Antibody substitutions against ErpA from Buchnera aphidicola

The surface in question was a stretch of strands, an adjoining lysine-rich loop and a short helix on ErpA, an iron-sulfur cluster insertion protein from Buchnera aphidicola. It mixed exposed isoleucines with charged side chains, and the binder that covered it was an antibody Fv.

The target sequence: MYNIKLTKNSIKKILKITNKKLYFRIYIIGGGCNGFKYNFKIEKKIKKNDIIIKKNNIKMLIDHISIKYIKNGKIDYLENLEGSKFVVNNPNAKTTCSCGISFST

The starting Fv: VH: EVQLVQSGAEVKKPGASVKVSCKASGFEIEFYAMHWVRQRPGQGLEWIGWILKEAEKTMFDPKFQGKARITVDASISTAYLELSRLRSDDTAVYYCSRVGGEYWGQGTLVTVSS VL: AVVMTQTPLSLPVTLGQPASISCKSSQSLLNSYGFTMLNWFQQRPGQSPKRLIYLVSTRDSGVPDRFSGSGSGTDFTLKISRVEAEDLGVYYCWQDLSDYETFGQGTKLEIK

The two are predicted to dock like this:
């Protein structure tokens, strides 16, 4: 298994926004400050290269490339007066900058 | 560790059907797209199709539409390829593979001859 | 459908010498996440395919560093810096960008 951890804050938020009907997509995009950045999306459709990870009644969609950079990570949801966002903390990342975190609806 | 173990060789007559199995260990098969690929004697690899069981979604190369069926029984961690109306040019080694192509079964020889 | 074209189809080699295999795709393999979805596989006689390289140039675990991949857009190359006897077999490029996966025709690496 890929050993992806979810904080209580992330579980609460993901369950609310997916409403058990939708998937929570986690993916990477090349070109961040360390060569990639994490992104998140609420998704209805599965792509052929997706892996489904089911944890805490959440269905996560992660493509088979992105999973290599997300495995063993912890997903959290941060909420403050300036905004709210999902983050990934991956202690095994060789060179990382978590500067490119976005949430799209 | 991830392993894919396929059923043994089959000999069939033209017009028959065959069902090849692919047993997965080391992962939960329903959460990964499982692919089938064939290789006819002396030829290259041909993609047949894939299934992602949890999503209840399948896709086939158009030349295998109506010829191939792909299923998964998650309770025994096994994917299946069924081919109908076999012809001599369906003689090939059939492989299962997990999405991304990192893991492959050992192949199953299906021979179709009269 | 994405057409993958390999050259040469047969590559006679001398052990210890370099080898180079070309693969061209009929369209860009760049996905919406910024990754180029081109893989290289090795198939030794009587064996299943084995992935060597993914994302154009990333070697799989356990693959010797004498194998390297390069390219961009539609043009890709697999190189073996010093061919060893265990490297003999057929090499395939393979794209997994599109809804339908496609392979090149294969390049048979064989002793001169």
């Amino acid at each position: 298994m890929y050993n992806i951890k979810l904080t209580k804050n992330s579980i609460k938020k993901i369950l609310k926004i997916t409403n058990k009907k939708l998937y929570f997509r986690i993916y990477i995009i090349g070109g961040g400050c360390n060569g990639f950045k994490y992104n998140f999306k609420i998704e209805k459709k599965i792509k052929k290269n997706d892996i489904i990870i089911k944890k805490n009644n959440i269905k996560m969609l992660i493509d088979h490339i992105s999973i290599k950079y997300i495995k063993n990570g912890k997903i959290d949801y941060l909420e403050n007066l300036e905004g709210s966002k999902f983050v990934v903390n991956n202690p095994n990342a060789k060179t990382t900058c978590s500067c490119g975190i976005s949430f799209s609806t | 560790e991830v392993q894919l173990v396929q059923s043994g060789a089959e000999v069939k007559k033209p017009g028959a059907s065959v069902k090849v199995s692919c047993k997965a260990s080391g992962f939960e098969i329903e959460f990964y797209a499982m692919h089938w690929v064939r290789q006819r004697p002396g030829q290259g690899l041909e993609w047949i199709g894939w299934i992602l069981k949890e999503a209840e979604k399948t896709m086939f190369d158009p030349k295998f539409q109506g010829k191939a069926r792909i299923t998964v029984d998650a309770s025994i961690s096994t994917a299946y390829l069924e081919l109908s109306r076999l012809r001599s040019d369906d003689t090939a080694v059939y492989y299962c593979s997990r999405v991304g192509g990192e893991y492959w079964g050992q192949g199953t020889l299906v021979t179709v001859s009269s | 459908a994405v057409v993958m074209t390999q050259t040469p189809l047969s590559l006679p080699v001398t052990l210890g010498q370099p080898a180079s295999i070309s693969c061209k795709s009929s369209q860009s393999l760049l996905n919406s996440y910024g990754f180029t979805m081109l893989n290289w596989f090795q198939q030794r006689p009587g064996q299943s395919p084995k992935r060597l390289i993914y994302l154009v140039s990333t070697r799989d675990s356990g693959v010797p560093d004498r194998f390297s991949g390069s390219g961009s857009g539609t043009d890709f190359t697999l190189k073996i810096s010093r061919v060893e006897a265990e490297d003999l077999g057929v090499y395939y490029c393979w794209q997994d960008l599109s809804d339908y996966e496609t392979f090149g025709q294969g390049t048979k690496l064989e002793i001169k």

All structures, and every rise or fall in binding, came from computation, and none was checked by experiment. Heavy- and light-chain residues carry the prefixes H: and L: and are numbered sequentially along each chain, while residues without a prefix belong to the target.

At the start, the heavy chain lay against Ile46, Ile51 and Ile52, and the light chain against Tyr27 through Gly30 and the helix bearing Ile65 and Lys68. Both chains met Lys48, Asn49 and His64. Each mutant was compared with the baseline, the best design up to that point.

1. Phenylalanine in place of H:Gly100 was predicted to be harmful. The glycine, in CDR-H3, had only grazed His64. The ring packed against Asn49, His64 and Ile65, but the backbone hydrogen bond between L:Asp96 and Asn49 disappeared. The added packing apparently did not make up for disturbing that polar site.

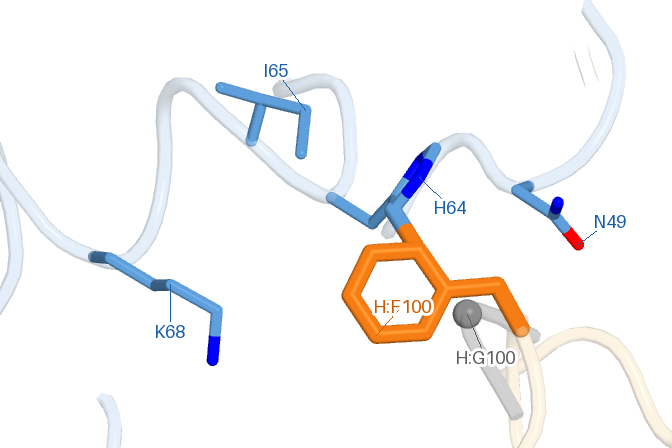
Phenylalanine in place of H:Gly100 near Asn49, His64, Ile65 and Lys68, with the old side chain in gray, the new one in orange and target residues in blue. In every panel, a dashed line is a polar contact in that particular model; a bond that most other predictions lack is treated as absent in the text.

2. With proline in place of H:Phe31, predicted affinity fell sharply. This CDR-H1 residue had packed on Ile52 and paired with it backbone to backbone, and the mutant could not be placed reliably on the target. Proline lacks an amide hydrogen and restricts the main chain, either of which could have spoiled the pairing.

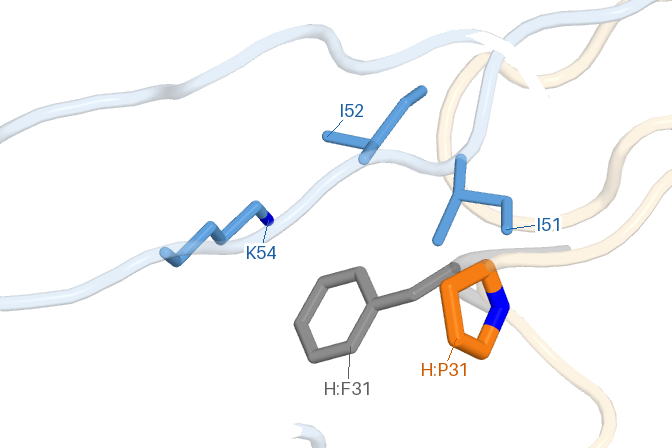
Proline in place of H:Phe31, shown with Ile51, Ile52 and Lys54.

3. Glutamine in place of L:Asp96 was predicted to be very harmful. From CDR-L3, the aspartate had made backbone hydrogen bonds with Lys48 and Asn49 and had also hydrogen-bonded to His64. No dependable model of the mutant complex emerged. Glutamine is longer and neutral, so the site may have needed aspartate's short reach, its charge, or both.

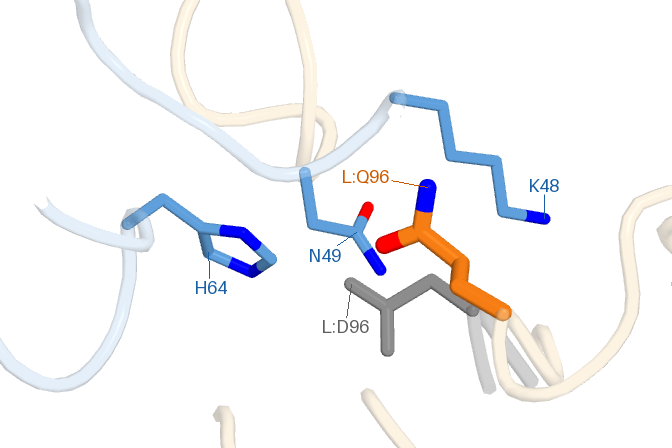
Glutamine in place of L:Asp96, shown with Lys48, Asn49 and His64.

4. Valine in place of L:Tyr54 lowered predicted affinity. The framework tyrosine had rested against Lys68, whereas valine touched Ile65. L:Asp60 gained a salt bridge to Lys68, H:Leu52 shifted from Ile52 to Ile46, and H:Lys57 lost its hydrogen bond to the Ile46 backbone. The broad ring probably supported the lysine's long side chain better than valine could.

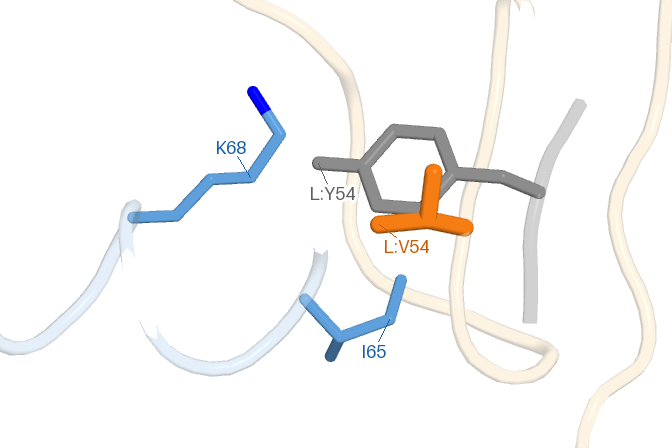
Valine in place of L:Tyr54, shown with Ile65 and Lys68.

5. Predicted affinity fell with lysine in place of L:Glu101. The CDR-L3 glutamate had formed a salt bridge with Lys48. The mutant bound in a different orientation in the model, its new lysine merely brushing Gly31, Gly32 and Gly35. Turning attraction to Lys48 into repulsion plausibly drove the move.

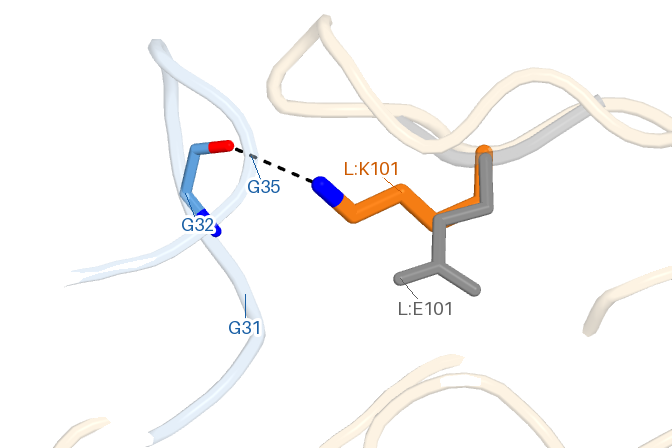
Lysine in place of L:Glu101 near Gly31, Gly32 and Gly35, with the earlier binder superimposed on the mutant's pose.

6. Glutamine in place of L:Asp99 was predicted to be harmless, though no help either. Both side chains made only glancing contact with Lys48. This CDR-L3 charge seemed to contribute little, so being near the lysine was not enough to make an acid important. The starting design remained the baseline.

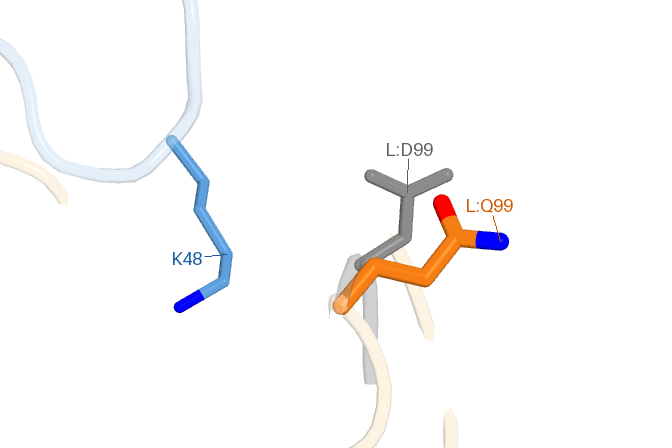
Glutamine in place of L:Asp99, shown with Lys48.

7. Leucine in place of H:Ala55 brought a steep drop in predicted affinity. The alanine, in CDR-H2, had packed against Ile46, and the mutant's position on the target was too uncertain to interpret. A methyl group may have been all that fitted there, however well leucine usually suits a hydrophobic neighbour.

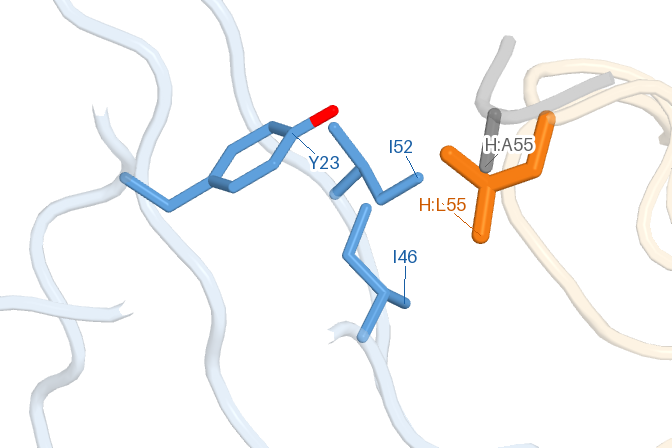
Leucine in place of H:Ala55, shown with Tyr23, Ile46 and Ile52.

8. Serine in place of H:Ala33 was predicted to be helpful. The CDR-H1 alanine had scarcely reached Lys48 and Asp50, but serine hydrogen-bonded to the Lys48 backbone. L:Glu101 gained packing on Lys48 and L:Tyr33 on Ile29, while H:Lys57 lost its bond to Ile46. A hydroxyl probably satisfied the loop's backbone at little cost in space. This mutant became the baseline.

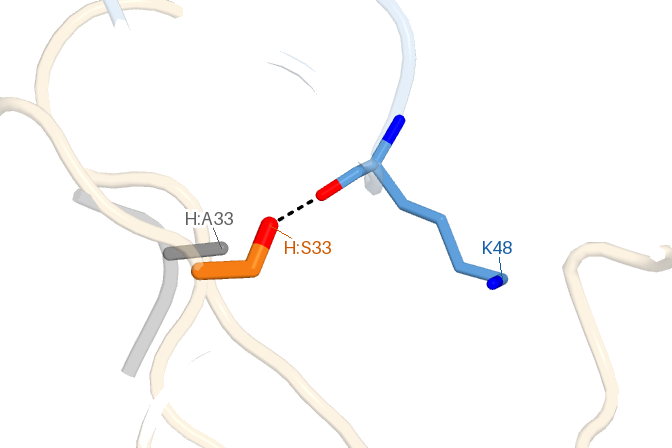
Serine in place of H:Ala33, shown with Lys48.

9. For arginine in place of L:Glu101, predicted affinity fell a long way. The glutamate had both packed on Lys48 and formed a salt bridge with it, and the mutant yielded no trustworthy binding arrangement. Together with the lysine mutant, this suggested that a positive charge was unwelcome opposite Lys48.

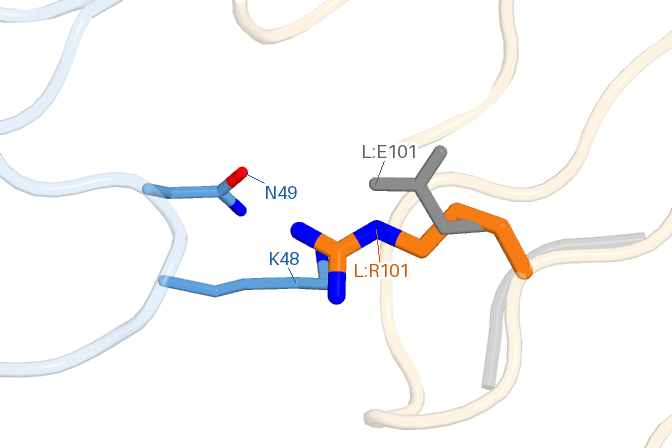
Arginine in place of L:Glu101 near Lys48 and Asn49, with the mutant superimposed on the baseline's pose.

10. Arginine in place of L:Tyr33 raised predicted affinity. The CDR-L1 tyrosine had packed on Tyr27 and Ile29. Arginine still lay against Tyr27, paired with the Gly30 backbone and added a salt bridge to Asp63. That bridge may have outweighed the like charges of nearby Arg25 and Lys47, as well as the loss of L:Phe35's packing on Phe36 and L:Asp96's bond to Lys48. The arginine joined the serine in the baseline.

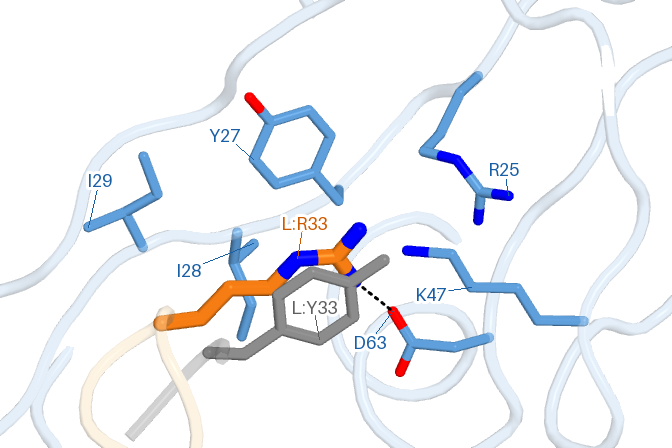
Arginine in place of L:Tyr33, shown with Arg25, Tyr27, Ile28, Ile29, Lys47 and Asp63.

11. Leucine in place of H:Phe31 left predicted affinity about level. Leucine kept the backbone pairing and the packing with Ile52, giving up only the ring's contact with Lys54. Set beside the proline mutant, this implied that the main chain and some hydrophobic bulk mattered more than aromaticity. The baseline kept its phenylalanine.

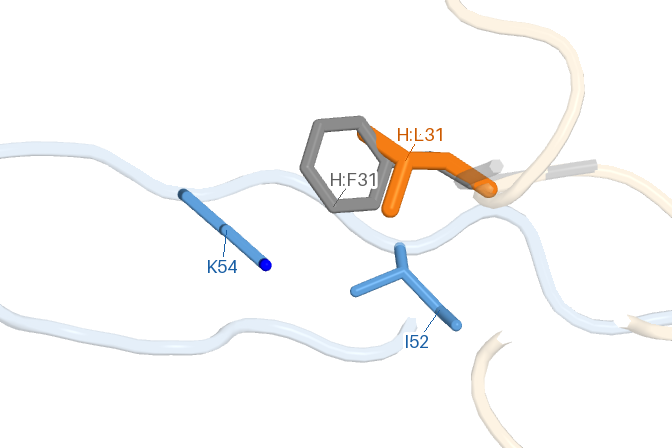
Leucine in place of H:Phe31, shown with Ile52 and Lys54.

12. Leucine in place of H:Gly100 was predicted to be strongly harmful. Where glycine had just skimmed His64, the leucine made a backbone hydrogen bond with Asn49. H:Ser33 and H:His35 also bonded to Asn49, and H:Trp50 gained packing on Lys47. However, H:Ser33 lost its hold on Lys48, and H:Tyr32 its hydrogen bond to Tyr2. The side chain seemed to force a less favorable fit around the loop.

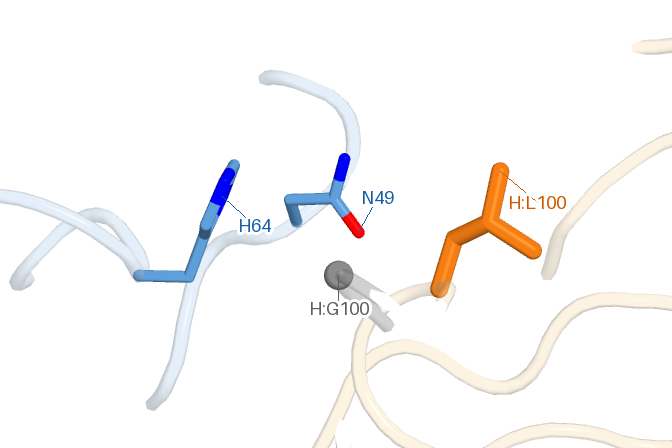
Leucine in place of H:Gly100, shown with Asn49 and His64.

13. Predicted affinity rose with tyrosine in place of H:Glu54. The CDR-H2 glutamate had touched Ile52 and formed a salt bridge with Lys54. Tyrosine gave up that bridge and spread across Tyr23, Ile46 and Ile52, while H:Leu52 lost contact with Ile46. Covering this hydrophobic patch was probably worth more than the charge pair. The substitution was carried into the baseline.

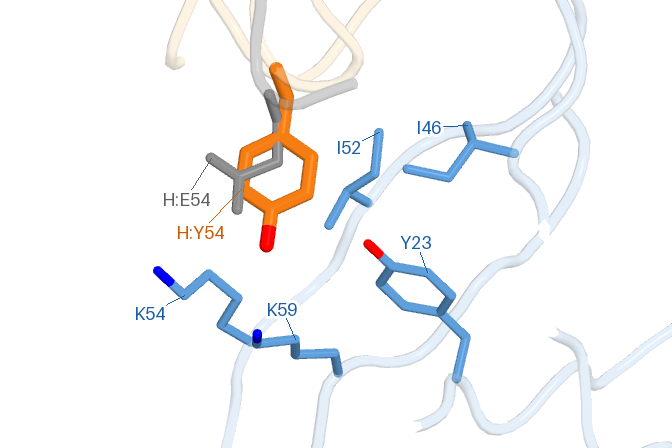
Tyrosine in place of H:Glu54, shown with Tyr23, Ile46, Ile52, Lys54 and Lys59.

14. Threonine in place of H:Gly100 was predicted to be harmful. Unlike the glycine, with its faint touch on His64, threonine hydrogen-bonded to Asn49, as did H:Ser33 and H:His35. H:Ser33 again lost the Lys48 backbone, and Lys68 traded its salt bridge with H:Glu102 for one with L:Asp60. Aromatic, aliphatic and polar side chains had all altered the bonding around Asn49, suggesting that there was little room here. The contacts did not explain why leucine had fared worst.

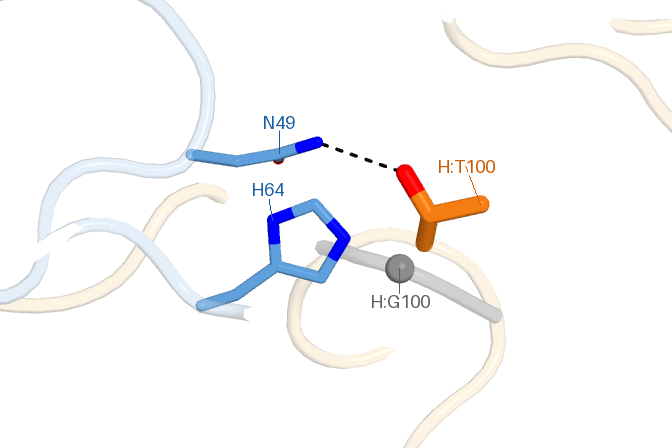
Threonine in place of H:Gly100, shown with Asn49 and His64.

15. Tyrosine in place of L:Leu55 was predicted to be essentially neutral. Either CDR-L2 side chain packed on Ile65. Elsewhere, L:Tyr54 gained a hydrogen bond to Tyr69, L:Asp60 a salt bridge to Lys68 and L:Glu101 packing on Lys48. Why these additions brought no benefit was not evident, and the leucine stayed.

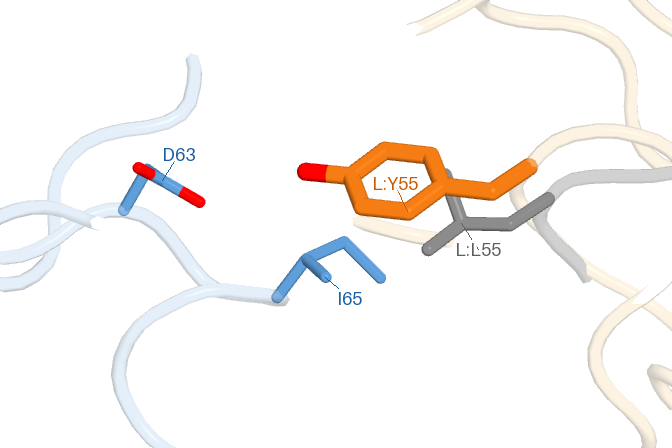
Tyrosine in place of L:Leu55, shown with Asp63 and Ile65.

The best design overall was mutant 13, which carried H:Ser33, L:Arg33 and H:Tyr54. Its interface was modelled with confidence, and its predicted affinity was far above that of the starting Fv.

Its sequence: VH: EVQLVQSGAEVKKPGASVKVSCKASGFEIEFYSMHWVRQRPGQGLEWIGWILKYAEKTMFDPKFQGKARITVDASISTAYLELSRLRSDDTAVYYCSRVGGEYWGQGTLVTVSS VL: AVVMTQTPLSLPVTLGQPASISCKSSQSLLNSRGFTMLNWFQQRPGQSPKRLIYLVSTRDSGVPDRFSGSGSGTDFTLKISRVEAEDLGVYYCWQDLSDYETFGQGTKLEIK

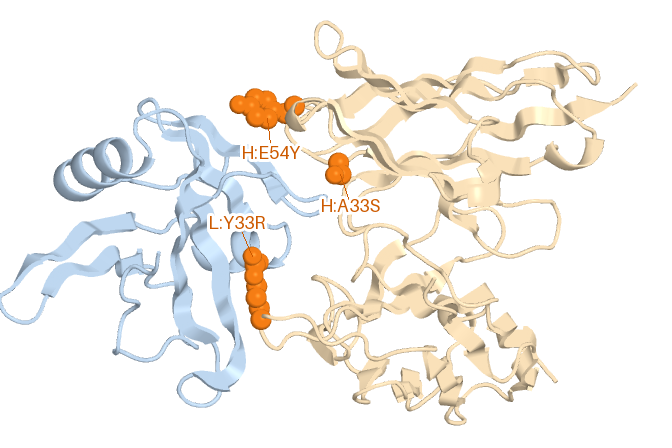
The whole final complex, with the target in pale blue, the binder in pale orange and the side chains that differ from the start as orange spheres.

So what did this target want? At Lys48, Asn49 and His64, the predictions favored precise polar partners: a small hydroxyl at H:33, aspartate at L:96 and glutamate at L:101, with glycine leaving room at H:100. On the patch formed by Tyr23, Ile46 and Ile52, they favored an aromatic ring at H:54, a small alanine at H:55 and a hydrophobic residue at H:31 that could pair with the target's backbone. They also favored arginine at L:33, reaching Asp63, and tyrosine at L:54, against Lys68, while L:55 and L:99 tolerated the alternatives tried.

The predictions argued against positive charge at L:101, proline at H:31, glutamine at L:96, valine at L:54 and added bulk at H:55 or H:100. Extra contacts alone were a poor guide, especially when they displaced existing bonds to the loop bearing Lys48 and Asn49.